# Side-chain preferences of a nanobody designed against porcine PSP-I

A tyrosine lies on the β-sheet surface of the target, major seminal plasma glycoprotein PSP-I of the pig, beside a patch of leucine and isoleucine side chains fringed with charged residues.

Target sequence: LDYHACGGRLTDDYGTIFTYKGPKTECVWTLQVDPKYKLLVSIPTLNLTCGKEYVEILEGAPGSKSLGKFCEGLSILNRGSSGMTVKYKRDSGHPASPYEIIFLRDSQG

Starting nanobody: QLQLVESGGGLVQAGGSLRLSCTASGFTFIMGWFRQGPGKEREFVASIGYAGDNINYADSVKGRFTISRDNAKNTLYLQMNSLKSEDTAVYYCAASQRPPRSGNRLSGAYAYWGKGTRVTVSS

Co-folded model of the target and the binder:
């Protein structure tokens, strides 16, 4: 499933979060799968404007341990709990750069 | 760039078995096997999702071939049993780092390909 909105609760076993093109500068997606599984968040290529935009990945629900803030990189892969959080932020006035963030249920550990 | 390297091809008598392997240099969302026999178009053989789910087989190999993957080793396998002469082909490993927008049986669903490993089944 493809997600284009700014944030929301995502409960599919996998999907892709695409660039939000609207005026909001902060987006929060909460990912939830069956509690017996873990989630992966993968970003094959990330080319944001460092210092102006970032994606942050949390191990669990909002407020949980941050796995990192990323602005650029190749093959970013983060393993978390059954309920991970993805955040996108940009500075006010800075246009959103393209991003494609993949999540999936990990049944093999 | 994601790299895929196949191994395990060779010469085998009809009724025999071979196990193909394909090592990926990084994360793959979905992986598959395709083959191209002499004078034929490349055809789908099998595919498998990251979680070991979404397993698909071509009708011609169902019950004889088993696809699997070991994510700790970034390795895809194809166990080929009860081989027939029509299984003679170059076998290609294919992968995508993204969920496919087309069916998993189509070659266009896969952005990365190995060089192939040759399987010859003699009678």

All structures and binding effects here come from computation rather than experiment. Residues are numbered sequentially along each chain, not by an antibody scheme.

The tyrosine is target Y14. Initially, binder F27, F29, Y50 and P99 cover it and the patch formed by target L40, L77, I102 and L104, while binder R98 and R101 pair with target E100 and D2, respectively. Each round substitutes binder residues in the baseline, the best design so far.

## 1. Position 97

The substitution is Q to K at position 97, where glutamine rests against target P44. It is predicted to be neutral, and the baseline stands. Lysine keeps that contact and adds a hydrogen bond to target S75, which seems to bring little net benefit.

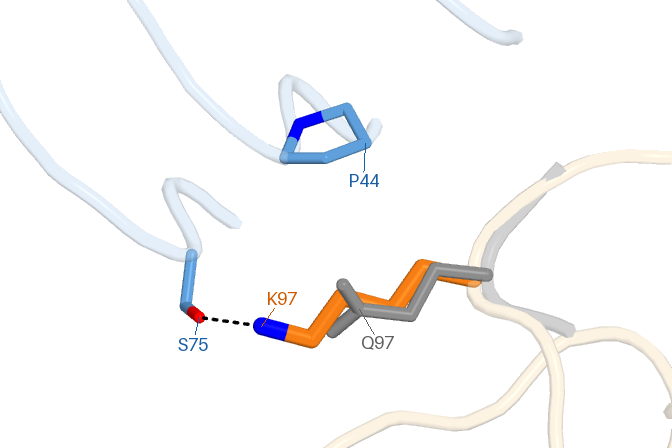
Q to K at position 97 is shown with the old side chain gray, the new one orange, and target P44 and S75 blue. Each close-up shows one of several predicted models, with close polar atoms joined by dashes; the text goes by what most predictions agree on, which may be fewer bonds.

## 2. Positions 51 and 97

A to Q at position 51 accompanies Q to E at position 97. The alanine backbone hydrogen-bonds to target S107, and Q97 touches target P44. Computed binding goes up, and both substitutions enter the baseline. Q51 bonds to the backbone of target R105, E97 bonds to target S75, and binder R101 meets target F18. Either substitution could supply the gain.

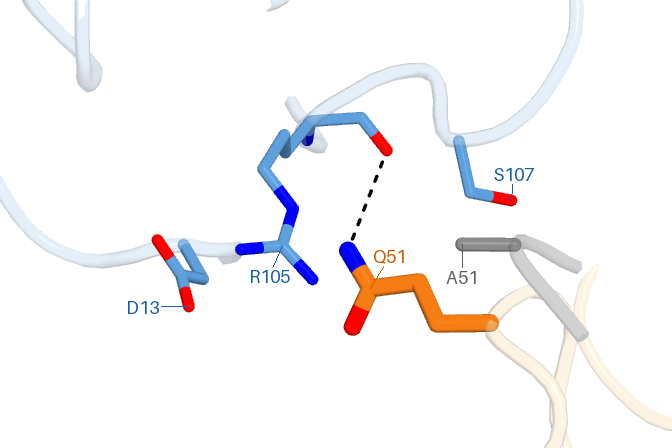
A to Q at position 51 appears with target D13, R105 and S107.

## 3. Position 99

P to L at position 99 replaces a ring lying against target Y14 and I102. The variant scores far below the baseline. Leucine additionally reaches target G15 and T16, but binder R101 loses target D2 and F18, and binder F29 loses target L104. Proline probably holds the loop in a shape that positions its neighbours.

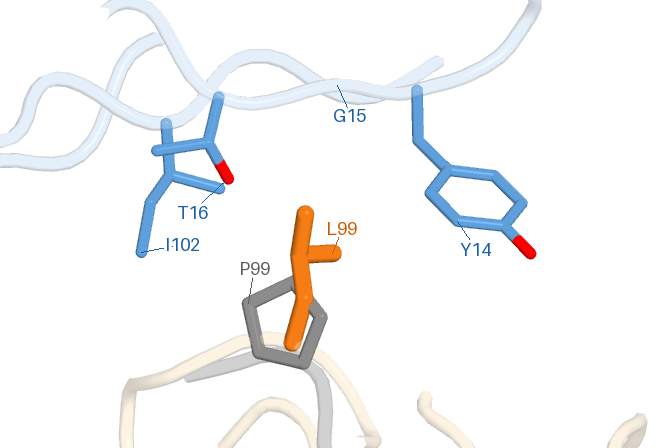
P to L at position 99 appears with target Y14, G15, T16 and I102.

## 4. Position 50

Y to W at position 50 alters a residue that covers target L40 and L104 and hydrogen-bonds to D106. The modelled interface deteriorates. Tryptophan preserves these interactions, but binder E97 and R101 lose target S75 and F18, respectively. The larger ring may shift the binder's seating.

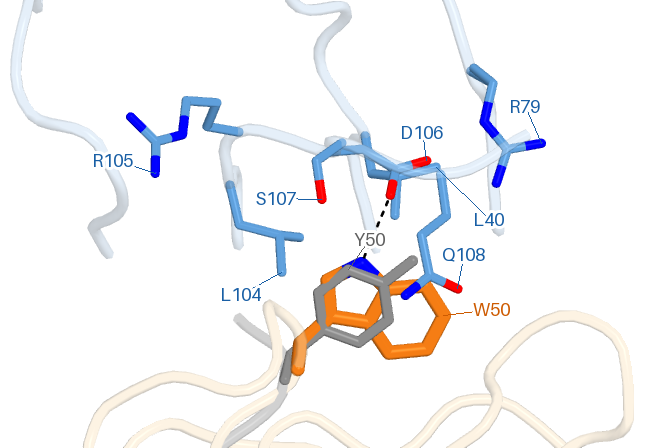
Target L40, L104 and D106 accompany Y to W at position 50.

## 5. Positions 29 and 101

This round combines F to I at position 29 with R to L at position 101. F29 touches target Y14, I102 and L104; R101 forms salt bridges with target D2 and E100 and contacts T16 and F18. Computed binding goes down sharply. I29 retains only target I102, and L101 touches only Y14. Lost aromatic coverage and lost charge pairing are both plausible causes.

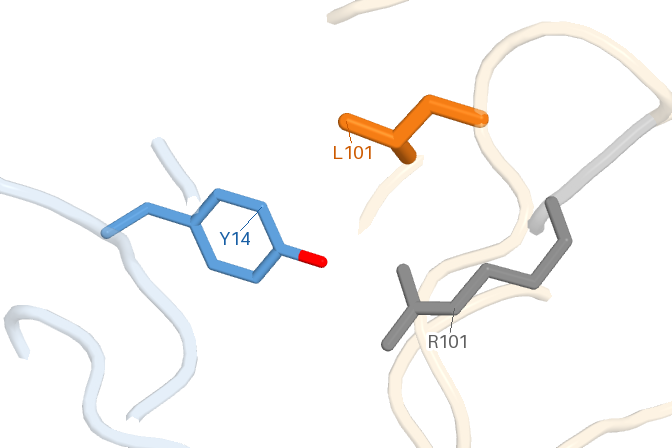
R to L at position 101 is drawn near target Y14, with the old binder laid onto the new pose.

## 6. Positions 51 and 97

Q to S at position 51 and E to L at position 97 replace the hydrogen-bond partners of the target's R105 backbone and S75. The pair is predicted to be deleterious. Serine preserves its bond, whereas leucine stays on target P44 but cannot bond to S75. Binder F27 also leaves target S42, so the cause is ambiguous.

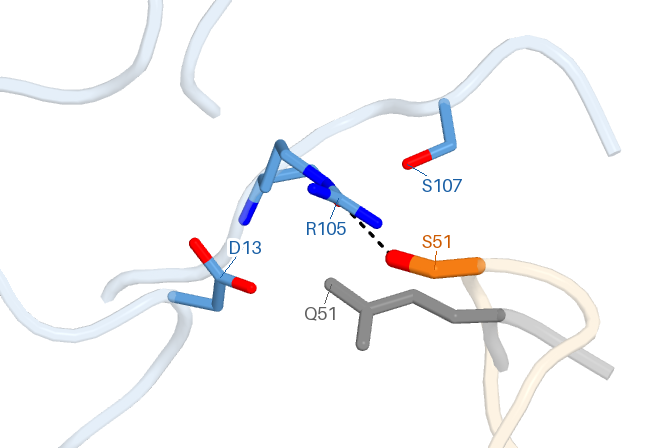
Q to S at position 51 appears with target D13, R105 and S107.

## 7. Positions 54 and 97

N to W at position 54 comes with E to T at position 97. N54 only grazes target Y14, while E97 contacts target P44 and S75. The design scores below the baseline. Tryptophan settles against Y14, but the S75 bond disappears and binder R98 leaves P44. Added contact with the tyrosine is apparently no guarantee of a gain.

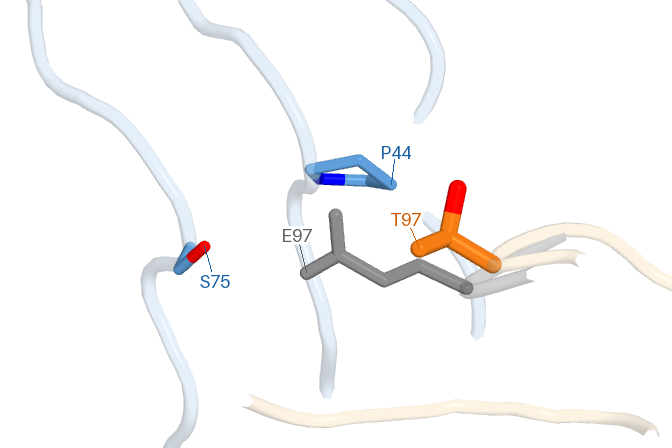
E to T at position 97 appears with target P44 and S75.

## 8. Positions 97 and 98

The substitutions are E to R at position 97 and R to L at position 98. Both old residues touch target P44; E97 also bonds to target S75, and R98 engages target I102 and E100. The modelled interface deteriorates severely, and no reliable pose emerges. Removing the salt bridge to E100 may contribute, but there are no contacts to confirm this.

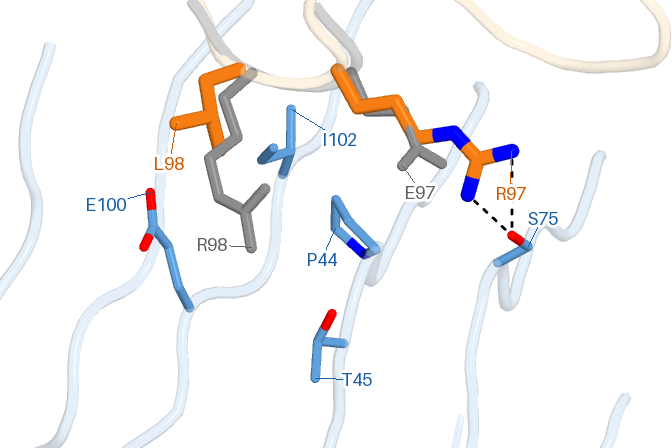
E to R at position 97 and R to L at position 98 appear with target P44, S75, E100 and I102.

## 9. Positions 99 and 101

P to N at position 99 is paired with R to H at position 101. Proline lies on target Y14 and I102, and arginine reaches target D2, T16, F18 and E100. Computed binding goes down steeply. The binder cannot be placed with confidence, perhaps because the loop loosens and the shorter, mostly uncharged histidine cannot sustain the salt bridges.

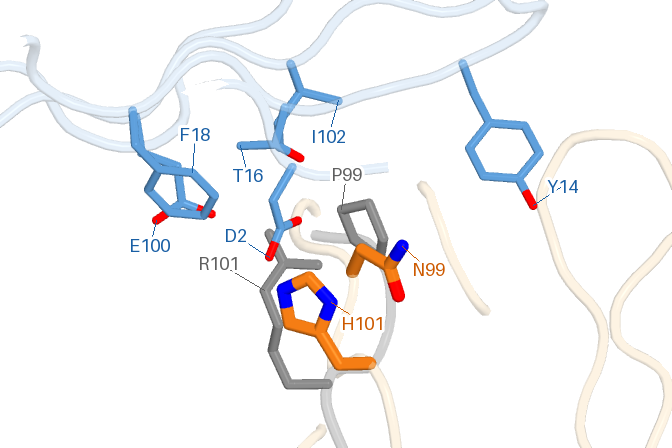
P to N at position 99 and R to H at position 101 appear with target D2, Y14, E100 and I102.

## 10. Position 99

P to I at position 99 exchanges the proline on target Y14 and I102 for a branched side chain. The substitution is predicted to be deleterious. Isoleucine keeps both contacts and adds target G15, yet binder F29 loses I102. As with leucine, extra local contact seems a poor trade for proline's backbone constraint.

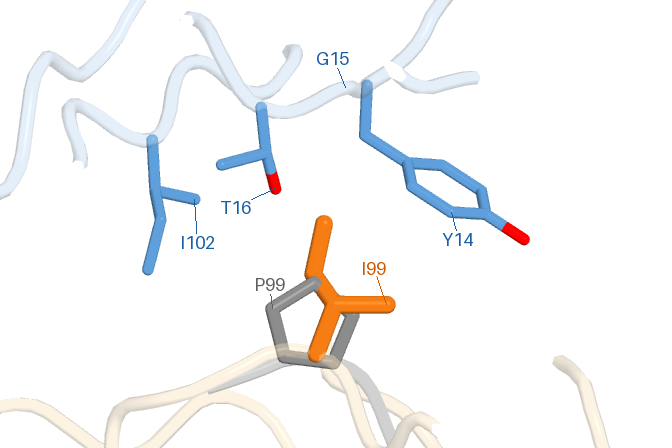
Target Y14, G15, T16 and I102 accompany P to I at position 99.

## 11. Positions 51 and 104

Q to F at position 51 joins N to R at position 104. Q51 bonds to the backbone of target R105, while binder N104 has no stable partner on the target. Computed binding goes up slightly, and both are carried forward. F51 lies against target Y14 and R105, whereas binder R104 remains unengaged. Aromatic packing is the likelier explanation, although it is not tested alone.

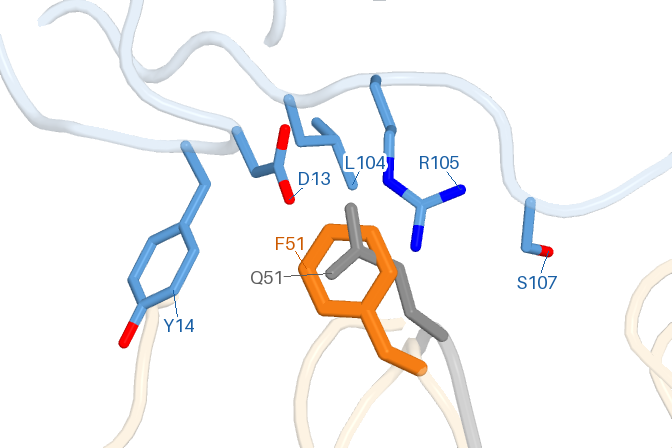
Q to F at position 51 appears with target Y14, L104 and R105.

## 12. Positions 97 and 101

E to V at position 97 and R to K at position 101 affect contacts with target P44 and S75 and a salt bridge to target D2, respectively. The variant scores far below the baseline. Valine keeps only P44 and lysine still pairs with D2, but binder F29 loses target I102 and L104, and binder F27 loses target L40. Keeping the positive charge appears insufficient when the hydrophobic centre is disturbed.

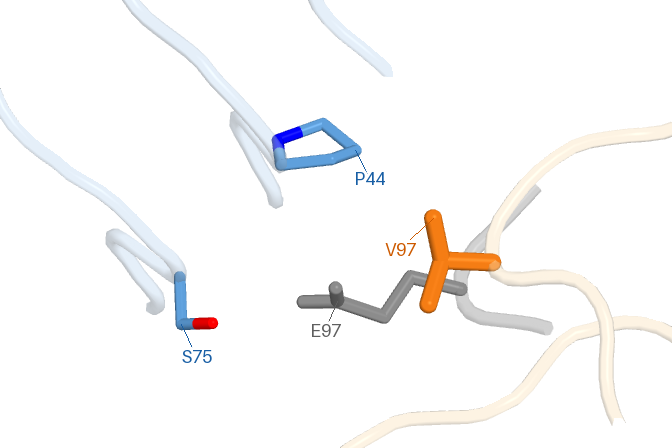
E to V at position 97 appears with target P44 and S75.

## 13. Position 49

G to F at position 49 adds a side chain where glycine makes no lasting target contact. The modelled interface improves, giving a new baseline. F49 meets target Y14, binder Y50 regains target L40, and binder D53 forms a salt bridge with target R105. The ring probably fills unused space beside the tyrosine, outweighing losses that include hydrogen bonds to target S75 and D106.

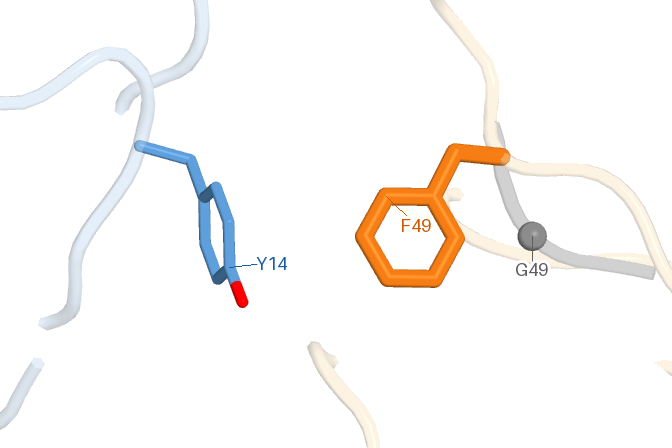
G to F at position 49 is shown beside target Y14.

## 14. Positions 50 and 101

Y to W at position 50 is combined with R to L at position 101. Y50 now touches target L40 and L104 and bonds to R79; R101 pairs with target D2. Computed binding goes down. Tryptophan keeps the packing and bonds to target D106 instead, while leucine finds no consistent partner. Both may contribute, since tryptophan alone is unfavourable in round 4.

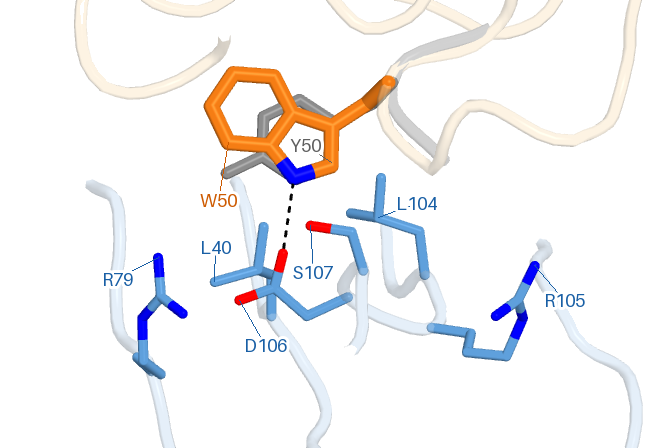
Y to W at position 50 appears with target L40, R79, L104 and D106.

## 15. Positions 51 and 98

This round makes F to N at position 51 and R to G at position 98. F51 spans target Y14, L104, R105 and S107; R98 touches target P44 and I102 and pairs with E100. The combination is predicted to be strongly deleterious. Asparagine makes hydrogen bonds but leaves Y14, and glycine merely brushes I102. Binder R101 switches from target D2 to E100, which seems not to compensate for the missing arginine and ring.

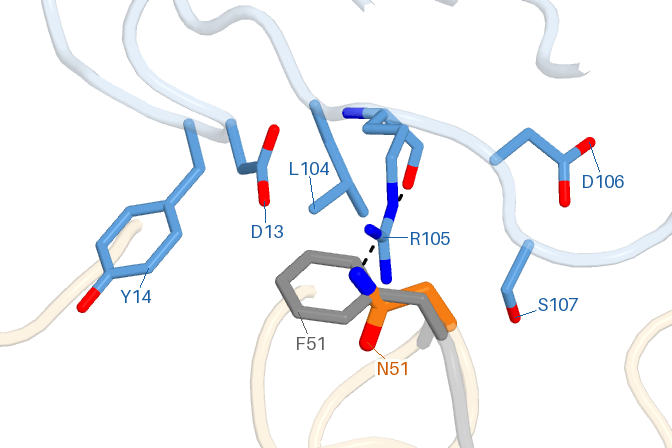
F to N at position 51 appears with target Y14, L104, R105 and S107.

## 16. Position 49

F to L at position 49 replaces a ring resting on target Y14. The design scores below the baseline. Leucine makes no persistent target contact, suggesting that this position needs the reach or flat face of phenylalanine as well as its hydrophobicity.

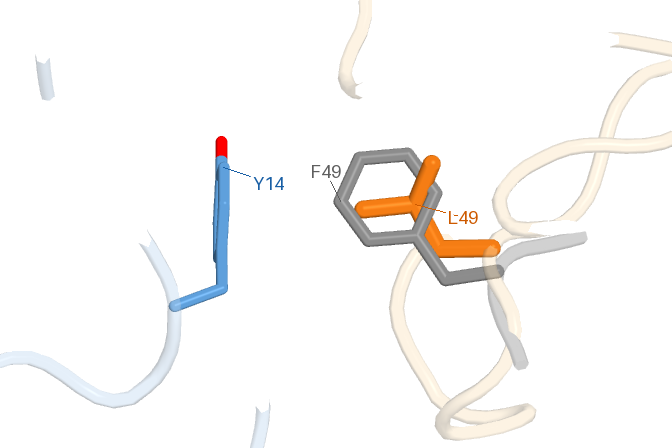
F to L at position 49 is shown beside target Y14.

## 17. Positions 51 and 97

F to N at position 51 accompanies E to Q at position 97. F51 contacts target Y14, L104, R105 and S107, and E97 touches target P44. The modelled interface deteriorates. Q97 keeps P44, while N51 touches L104 and bonds to the R105 backbone but loses Y14. Lost aromatic packing is a plausible cause, though removing the charge at position 97 may also matter.

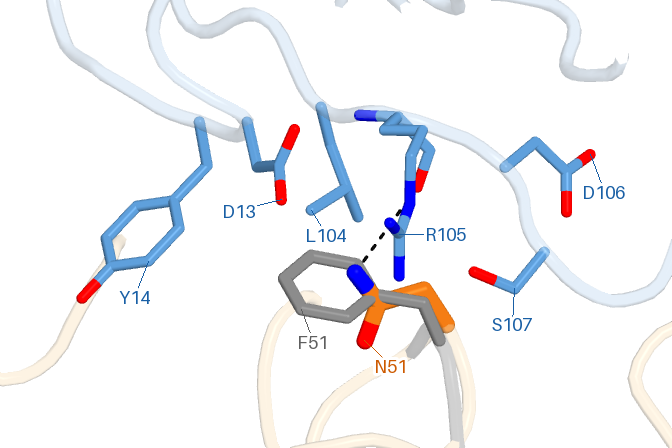
Target Y14, L104, R105 and S107 accompany F to N at position 51.

## What the predictions favor

The best design is the baseline from round 13, which scores far above the start and has a confidently predicted interface. It carries G to F at position 49, A to F at position 51, Q to E at position 97 and N to R at position 104.

Final sequence: QLQLVESGGGLVQAGGSLRLSCTASGFTFIMGWFRQGPGKEREFVASIFYFGDNINYADSVKGRFTISRDNAKNTLYLQMNSLKSEDTAVYYCAASERPPRSGRRLSGAYAYWGKGTRVTVSS

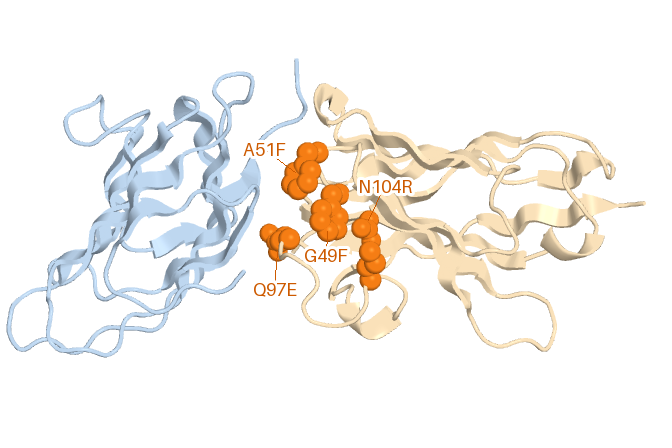
The final complex shows the target in pale blue, the binder in pale orange, and side chains that differ from the start as orange spheres.

The predictions favor aromatic coverage of target Y14 and the adjoining hydrophobic patch. Binder F29, F49 and F51 gather around the tyrosine, with the clearest evidence for F49, while binder F27 and Y50 cover target L40, L77 and L104. Proline is preferred at binder position 99, flanked by R98 and R101, which pair with target E100 and D2. Binder D53 adds a salt bridge to target R105. Support for the arginines comes only from paired substitutions, and the individual value of binder E97 and R104 is unresolved.

The changes to avoid, by the same predictions, are branched aliphatic residues at position 99, tryptophan at 50, leucine at 49, and combinations that remove R98, R101 or the rings at 29 and 51. New contacts appear most useful when they leave this arrangement intact.